Student: The target is an SCP2 sterol-binding domain-containing protein from Chloroflexota, possibly just one domain of it.

Target sequence: MPTIKQLFEWMPQYANEAAIQGVTKTIQFNVTGDDEGQYYIQVADGKVDTGEGAIENPDATITTPADVWLQITSGQLNGAVAYMTGKFKATGDLTVLMAMQNWFNMPGG

Starting nanobody, numbered sequentially like the target: QVQLQESGGGLVQAGGSLRLSCAASERLSSIYYVGWFRQAPGREREFLAQILVERGITYYAESVKDRTTISRDNAKNTVYLEMNNLNADDTGIYFCAAISRSQRGMFSPFKYWGQGTQVTVSS

In silico complex, binder last:
Amino acid sequence: MPTIKQLFEWMPQYANEAAIQGVTKTIQFNVTGDDEGQYYIQVADGKVDTGEGAIENPDATITTPADVWLQITSGQLNGAVAYMTGKFKATGDLTVLMAMQNWFNMPGG
Amino acid sequence: QVQLQESGGGLVQAGGSLRLSCAASERLSSIYYVGWFRQAPGREREFLAQILVERGITYYAESVKDRTTISRDNAKNTVYLEMNNLNADDTGIYFCAAISRSQRGMFSPFKYWGQGTQVTVSS
């Protein structure tokens, strides 16, 4: 299981180039627990960029414990279940949250 | 397309255990997740447990993780929920639900639901 910092560092290399064409969206992450801090995902101009810090006017904001987000991205926990059970919070354009899963190629699949 | 049938509900004494079955109409190999939920009268449906069927990876709601086990039997196309040390707050209708492999996604909702089985915990 990667750390939160490693996850955000690695995400651009897993970008699905076809799926992100024409996409202009940003997601703010507020992570608690391990590697606590602010992180962002920016999809624009056919590429994914990530980093630490706050971004202005994000399309969606996700507040999550580090372990919860790592469980979702690894497939240990279904993200809809996590949202429904209050394991993380999301505000803004939640359709962006659903679209995000298409922006990345998962290993093995 | 996936049909689910719960069984094993009924009356249980406080401090006792339950073992519920969720039989699937299709092979478990065509199913991505199976989850168990329950609903007490007047309350919203509550997540209990899920299993990533292909790998057998489990996840549990914090409130029940110390006394709950989800498992699968691929030969019988069945997923099980066991829960120990029952109390009155465990009374409700228990549902299994599934996400098929064709619906894979990080945030895919559970689309296929059983009819539910009543569990009543007596004092």

Tutor: Every structure and outcome here is a computed prediction, with no experimental check.

Student: Is the binder swap Q50M predicted to be enhancing, neutral or detrimental for affinity?

Tutor: Strongly detrimental. The binder's Q50, in CDR2, hydrogen bonds to the backbone of target Q76 and N78 and rests against L77. The mutant has no reliable pose. Methionine is similar in size but lacks the amide, so the lost hydrogen bonds are a likely cause.

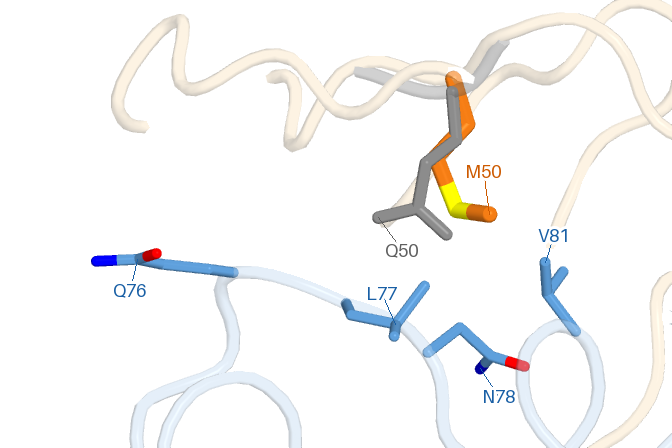
Q50M laid onto the earlier pose near target Q76, L77 and N78, with the old side chain gray, the new one orange and target residues blue. Only one of the repeated predictions is pictured each time, with dashes for its possible hydrogen bonds; only those that persist from model to model count as bonds in the text.

Student: Does the Q50W mutant lose predicted affinity?

Tutor: Yes, though less severely. Again the model cannot place the binder with confidence. Tryptophan has a ring NH, but its rigid bulk probably cannot reproduce glutamine's bonds to the target backbone. Q50 stays.

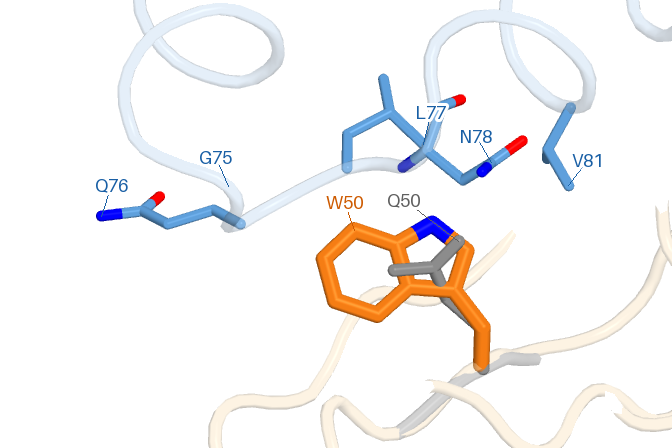
Q50W laid onto the earlier pose near target Q76, L77 and N78.

Student: Is I57R expected to bind better than the incumbent, our best design so far?

Tutor: No, it's predicted to be far poorer. The binder's I57, also in CDR2, lies against target Q76, and arginine leaves no trustworthy pose. A long, charged side chain may not suit a spot served by a compact hydrophobic one.

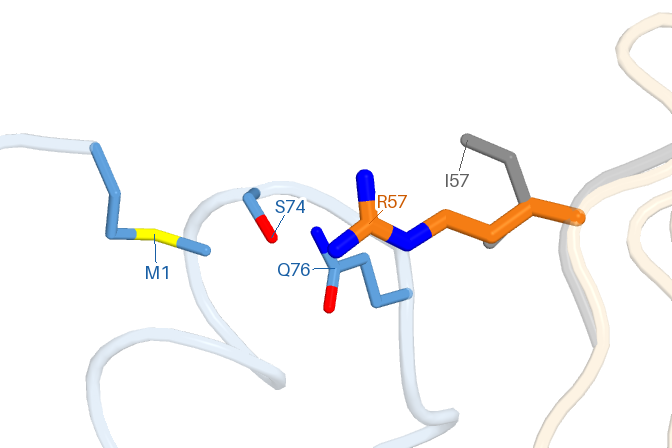
I57R laid onto the earlier pose near target M1, S74 and Q76.

Student: How would you classify the predicted effect of Y32R?

Tutor: Strongly enhancing, and it becomes the incumbent. The binder's Y32, in CDR1, has no stable contact, while arginine just grazes target G108 and G109 at the C-terminus. Elsewhere, binder Y59 gains packing on target T85, and binder F107 on target Q101. A positive charge may suit the end of the target chain, but such light contacts don't explain so large a gain.

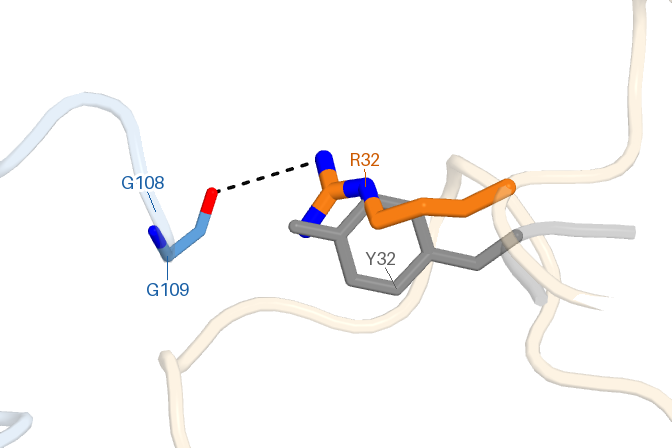
Y32R beside target G108 and G109.

Student: Does M106W cost any affinity in the model?

Tutor: No, it gains, and the swap is kept. The binder's M106, in CDR3, packs against target I72, T73, Q101 and G108. Tryptophan keeps the first three, trades G108 for G109, and adds M100 and the target's own M106. The backbone hydrogen bonds to target G79 and Q101 persist. The broad ring seems to cover this partly hydrophobic patch more fully.

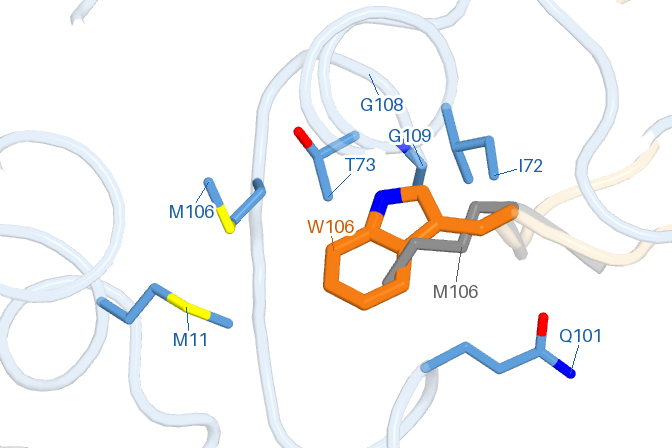
M106W among target I72, T73, Q101, M106 and G109.

Student: Is Y59E a better predicted binder than the incumbent?

Tutor: No, it's poorer. The binder's Y59, in CDR2, spreads over target L77, V81, T85 and K87 and hydrogen bonds to T85. Glutamate keeps the L77 contact and forms a salt bridge with K87, but binder E62 loses its own bridge to that lysine. Binder Y33 and I57 also lose packing, while Q50 picks up target V81. It looks as though the ring's coverage is given up merely to move a salt bridge.

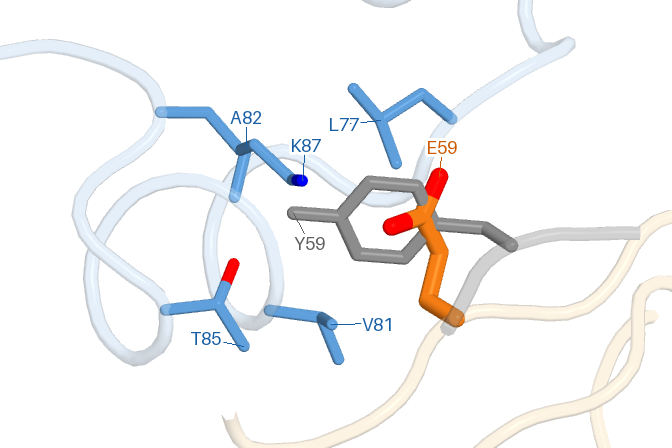
Y59E near target L77, V81, T85 and K87.

Student: Is S108N computed to be enhancing, neutral or detrimental?

Tutor: Detrimental. The binder's S108, in CDR3, hydrogen bonds to target N78 through its backbone. Asparagine preserves that bond, and neighbouring F107 even gains contact with target I72, so the contacts don't account for the loss.

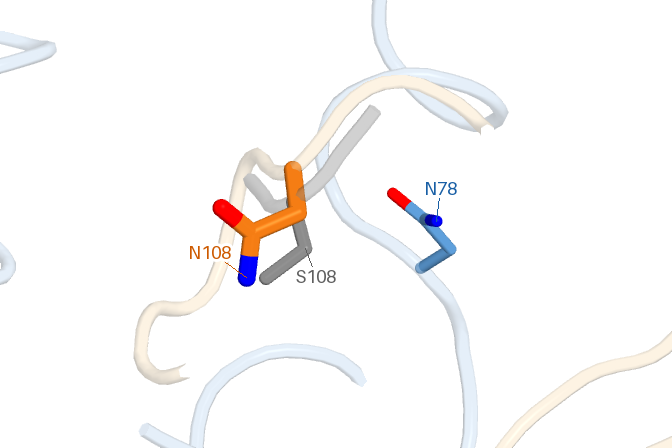
S108N beside target N78.

Student: Does the Y33S mutant lose predicted affinity?

Tutor: Yes, a great deal. In the incumbent, this CDR1 tyrosine packs against target L77 and N78 and hydrogen bonds to the backbone of G75 and N78. With serine, no dependable pose emerges. It offers a hydroxyl, but presumably has too little reach and surface to replace the ring.

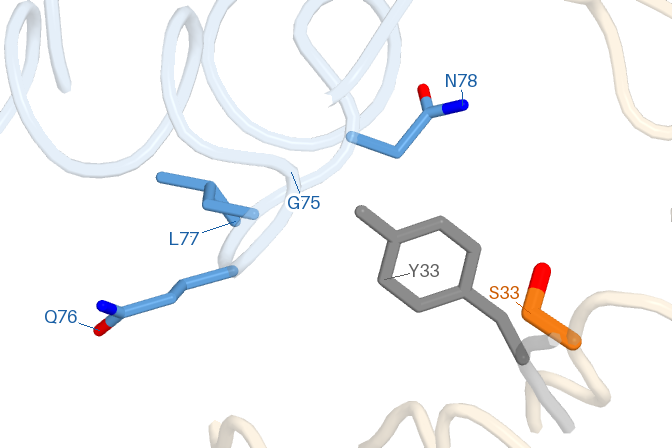
Y33S by target G75, Q76, L77 and N78.

Student: Would Y33F be expected to outdo the incumbent?

Tutor: Yes, it's the better predicted binder and takes over. Phenylalanine gives up both hydrogen bonds, keeps the packing on target L77 and N78, and adds Q76. The ring appears to be what matters. A hydroxyl must shed water to bind, and here its bonds may not repay that cost.

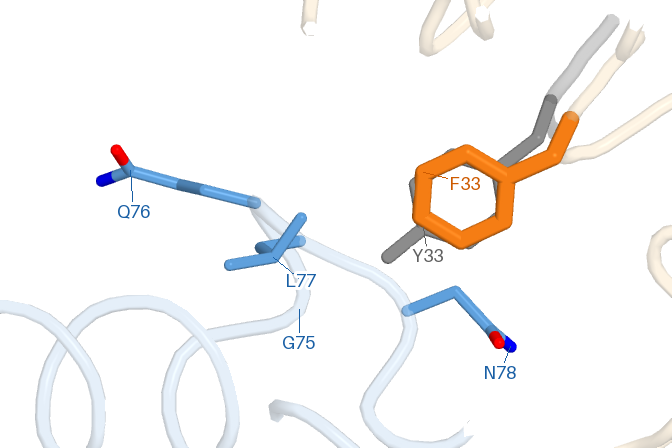
Y33F by target G75, Q76, L77 and N78.

Student: Where does R32K fall in the predictions?

Tutor: Neutral, so R32 stays. Arginine only brushes target G108 and G109, whereas lysine hydrogen bonds to the backbone of G108. The tie fits the idea that a long, positive side chain is useful here, whatever its exact contact.

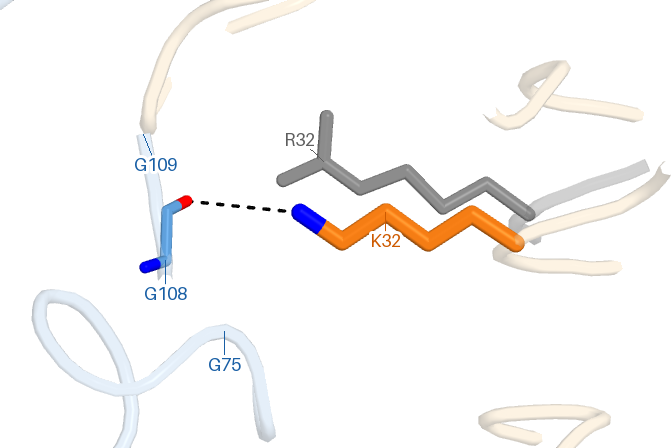
R32K near target G108 and G109.

Student: Is affinity predicted to drop with G105A?

Tutor: No, it rises, and the mutant is the new incumbent. The binder's G105, in CDR3, skims target Q101, G108 and G109, while alanine packs against G109. Binder R104 now contacts target Q101 and bonds to its backbone, and binder Q50 regains its bond to the backbone of target N78, although F107 loses its packing on Q101. Alanine restricts backbone motion more than glycine, so it may also steady the loop.

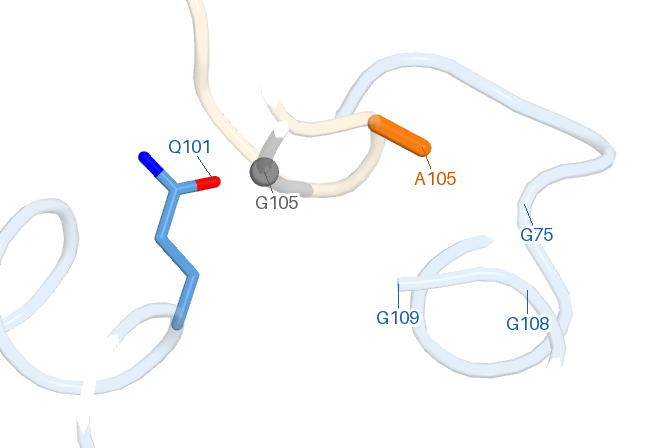
G105A near target Q101, G108 and G109.

Student: Does S108A make a better binder in the model?

Tutor: No, a poorer one. The backbone bond to target N78 survives, but binder W106 loses a hydrogen bond that it makes to the backbone of target G108 in the incumbent. Since asparagine also does worse, serine's small polar side chain may help shape CDR3, though the contacts don't show how.

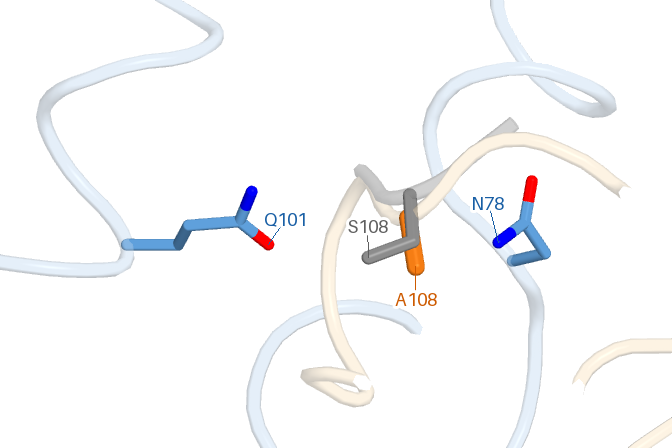
S108A near target N78 and Q101.

Student: How would you classify the predicted effect of F33Y on the current incumbent?

Tutor: Detrimental. Tyrosine recovers the bond to the backbone of target G75, and binder A105 gains a backbone bond to target N78. However, the ring leaves target Q76, and binder W106 loses its bond to target G108. Phenylalanine is thus preferred both before and after G105A, despite making no hydrogen bond itself.

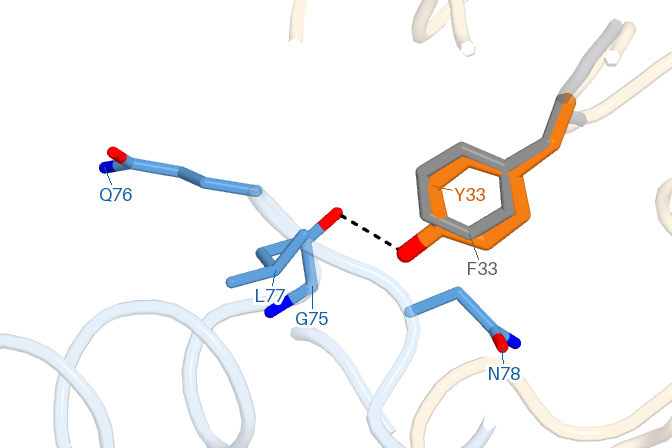
F33Y by target G75, Q76, L77 and N78.

Student: Does the F107Y mutant lose modelled affinity?

Tutor: Yes, heavily. The binder's F107, in CDR3, sits in a hydrophobic pocket of target W69, I72, G79, F88, L97 and M100. Tyrosine retains G79, L97 and the backbone bond to Q101, and shifts toward A80 and M98, leaving the rest. Binder R104 and P109 gain contacts, but Q50 and W106 lose their bonds to target N78 and G108, respectively. The pocket probably has neither room nor a partner for the hydroxyl.

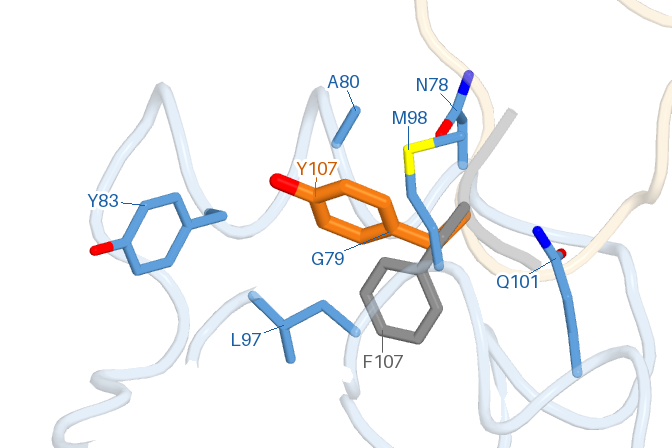
F107Y among target G79, A80, L97, M98 and Q101.

Student: Is F33T expected to bind better than the incumbent?

Tutor: No, the prediction is far poorer. Phenylalanine covers target Q76, L77 and N78, while threonine makes no lasting contact. Binder Q50 also loses its bond to N78. Like serine, threonine seems too short to reach the loop.

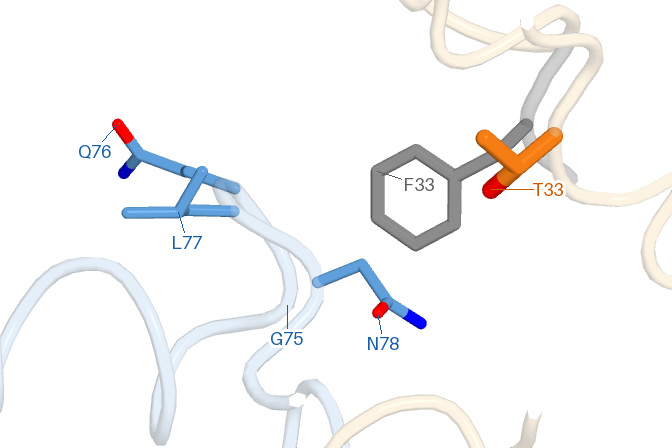
F33T by target G75, Q76, L77 and N78.

Student: And is F33I predicted to be enhancing, neutral or detrimental?

Tutor: Strongly detrimental. Of the three target residues under phenylalanine, isoleucine touches only N78. Binder L52 picks up target Q76 and binder A105 forms a backbone bond with target G109, but W106 loses its bond to target G108. Hydrophobicity alone appears insufficient, since a branched side chain lacks the ring's flat face.

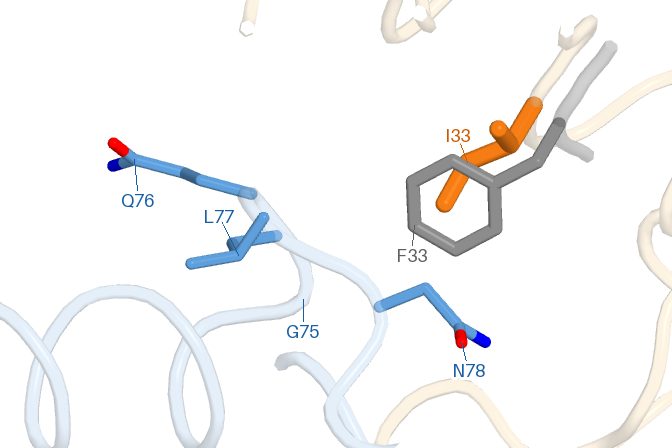
F33I by target G75, Q76, L77 and N78.

Student: Which design is best overall?

Tutor: The one carrying Y32R+Y33F+G105A+M106W. It has a confidently modelled interface and is predicted to bind far better than the start.

Final sequence: QVQLQESGGGLVQAGGSLRLSCAASERLSSIRFVGWFRQAPGREREFLAQILVERGITYYAESVKDRTTISRDNAKNTVYLEMNNLNADDTGIYFCAAISRSQRAWFSPFKYWGQGTQVTVSS

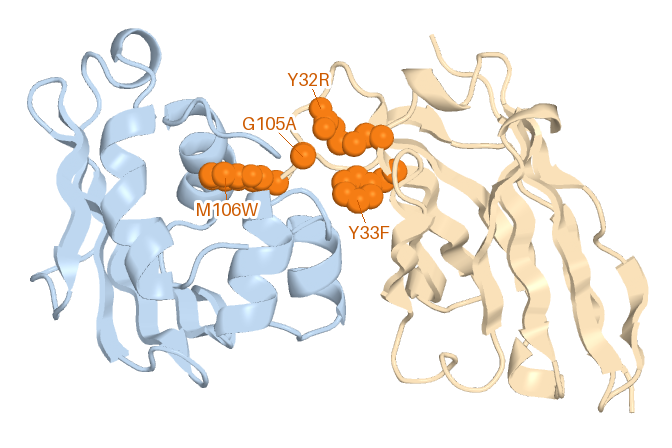
The whole final complex, with the target pale blue, the binder pale orange and the side chains at 32, 33, 105 and 106 as orange spheres.

Student: So what does this target want from a binder?

Tutor: The predictions favor aromatic packing, supported by hydrogen bonds to the target backbone. In CDR3, that means phenylalanine at 107 for the pocket around target W69, F88 and L97, and tryptophan at 106 for the patch around target I72, T73 and M100. They also favor alanine over glycine at 105, and serine at 108.

Along the target loop from Q76 to N78, they favor binder F33, the amide of Q50 and the compact I57. Binder Y59 covers target L77, V81, T85 and K87, leaving the salt bridge to binder E62. Near the target's C-terminus, arginine or lysine suits binder position 32. Binder F47 and F110 also meet target V81, but no swap tests them.

The predictions argue against an added hydroxyl on the rings at 33 or 107, non-aromatic residues at 33, methionine or tryptophan at 50, arginine at 57, glutamate at 59, and asparagine or alanine at 108. A new hydrogen bond or salt bridge is not favored here when it comes at the expense of a well-seated ring.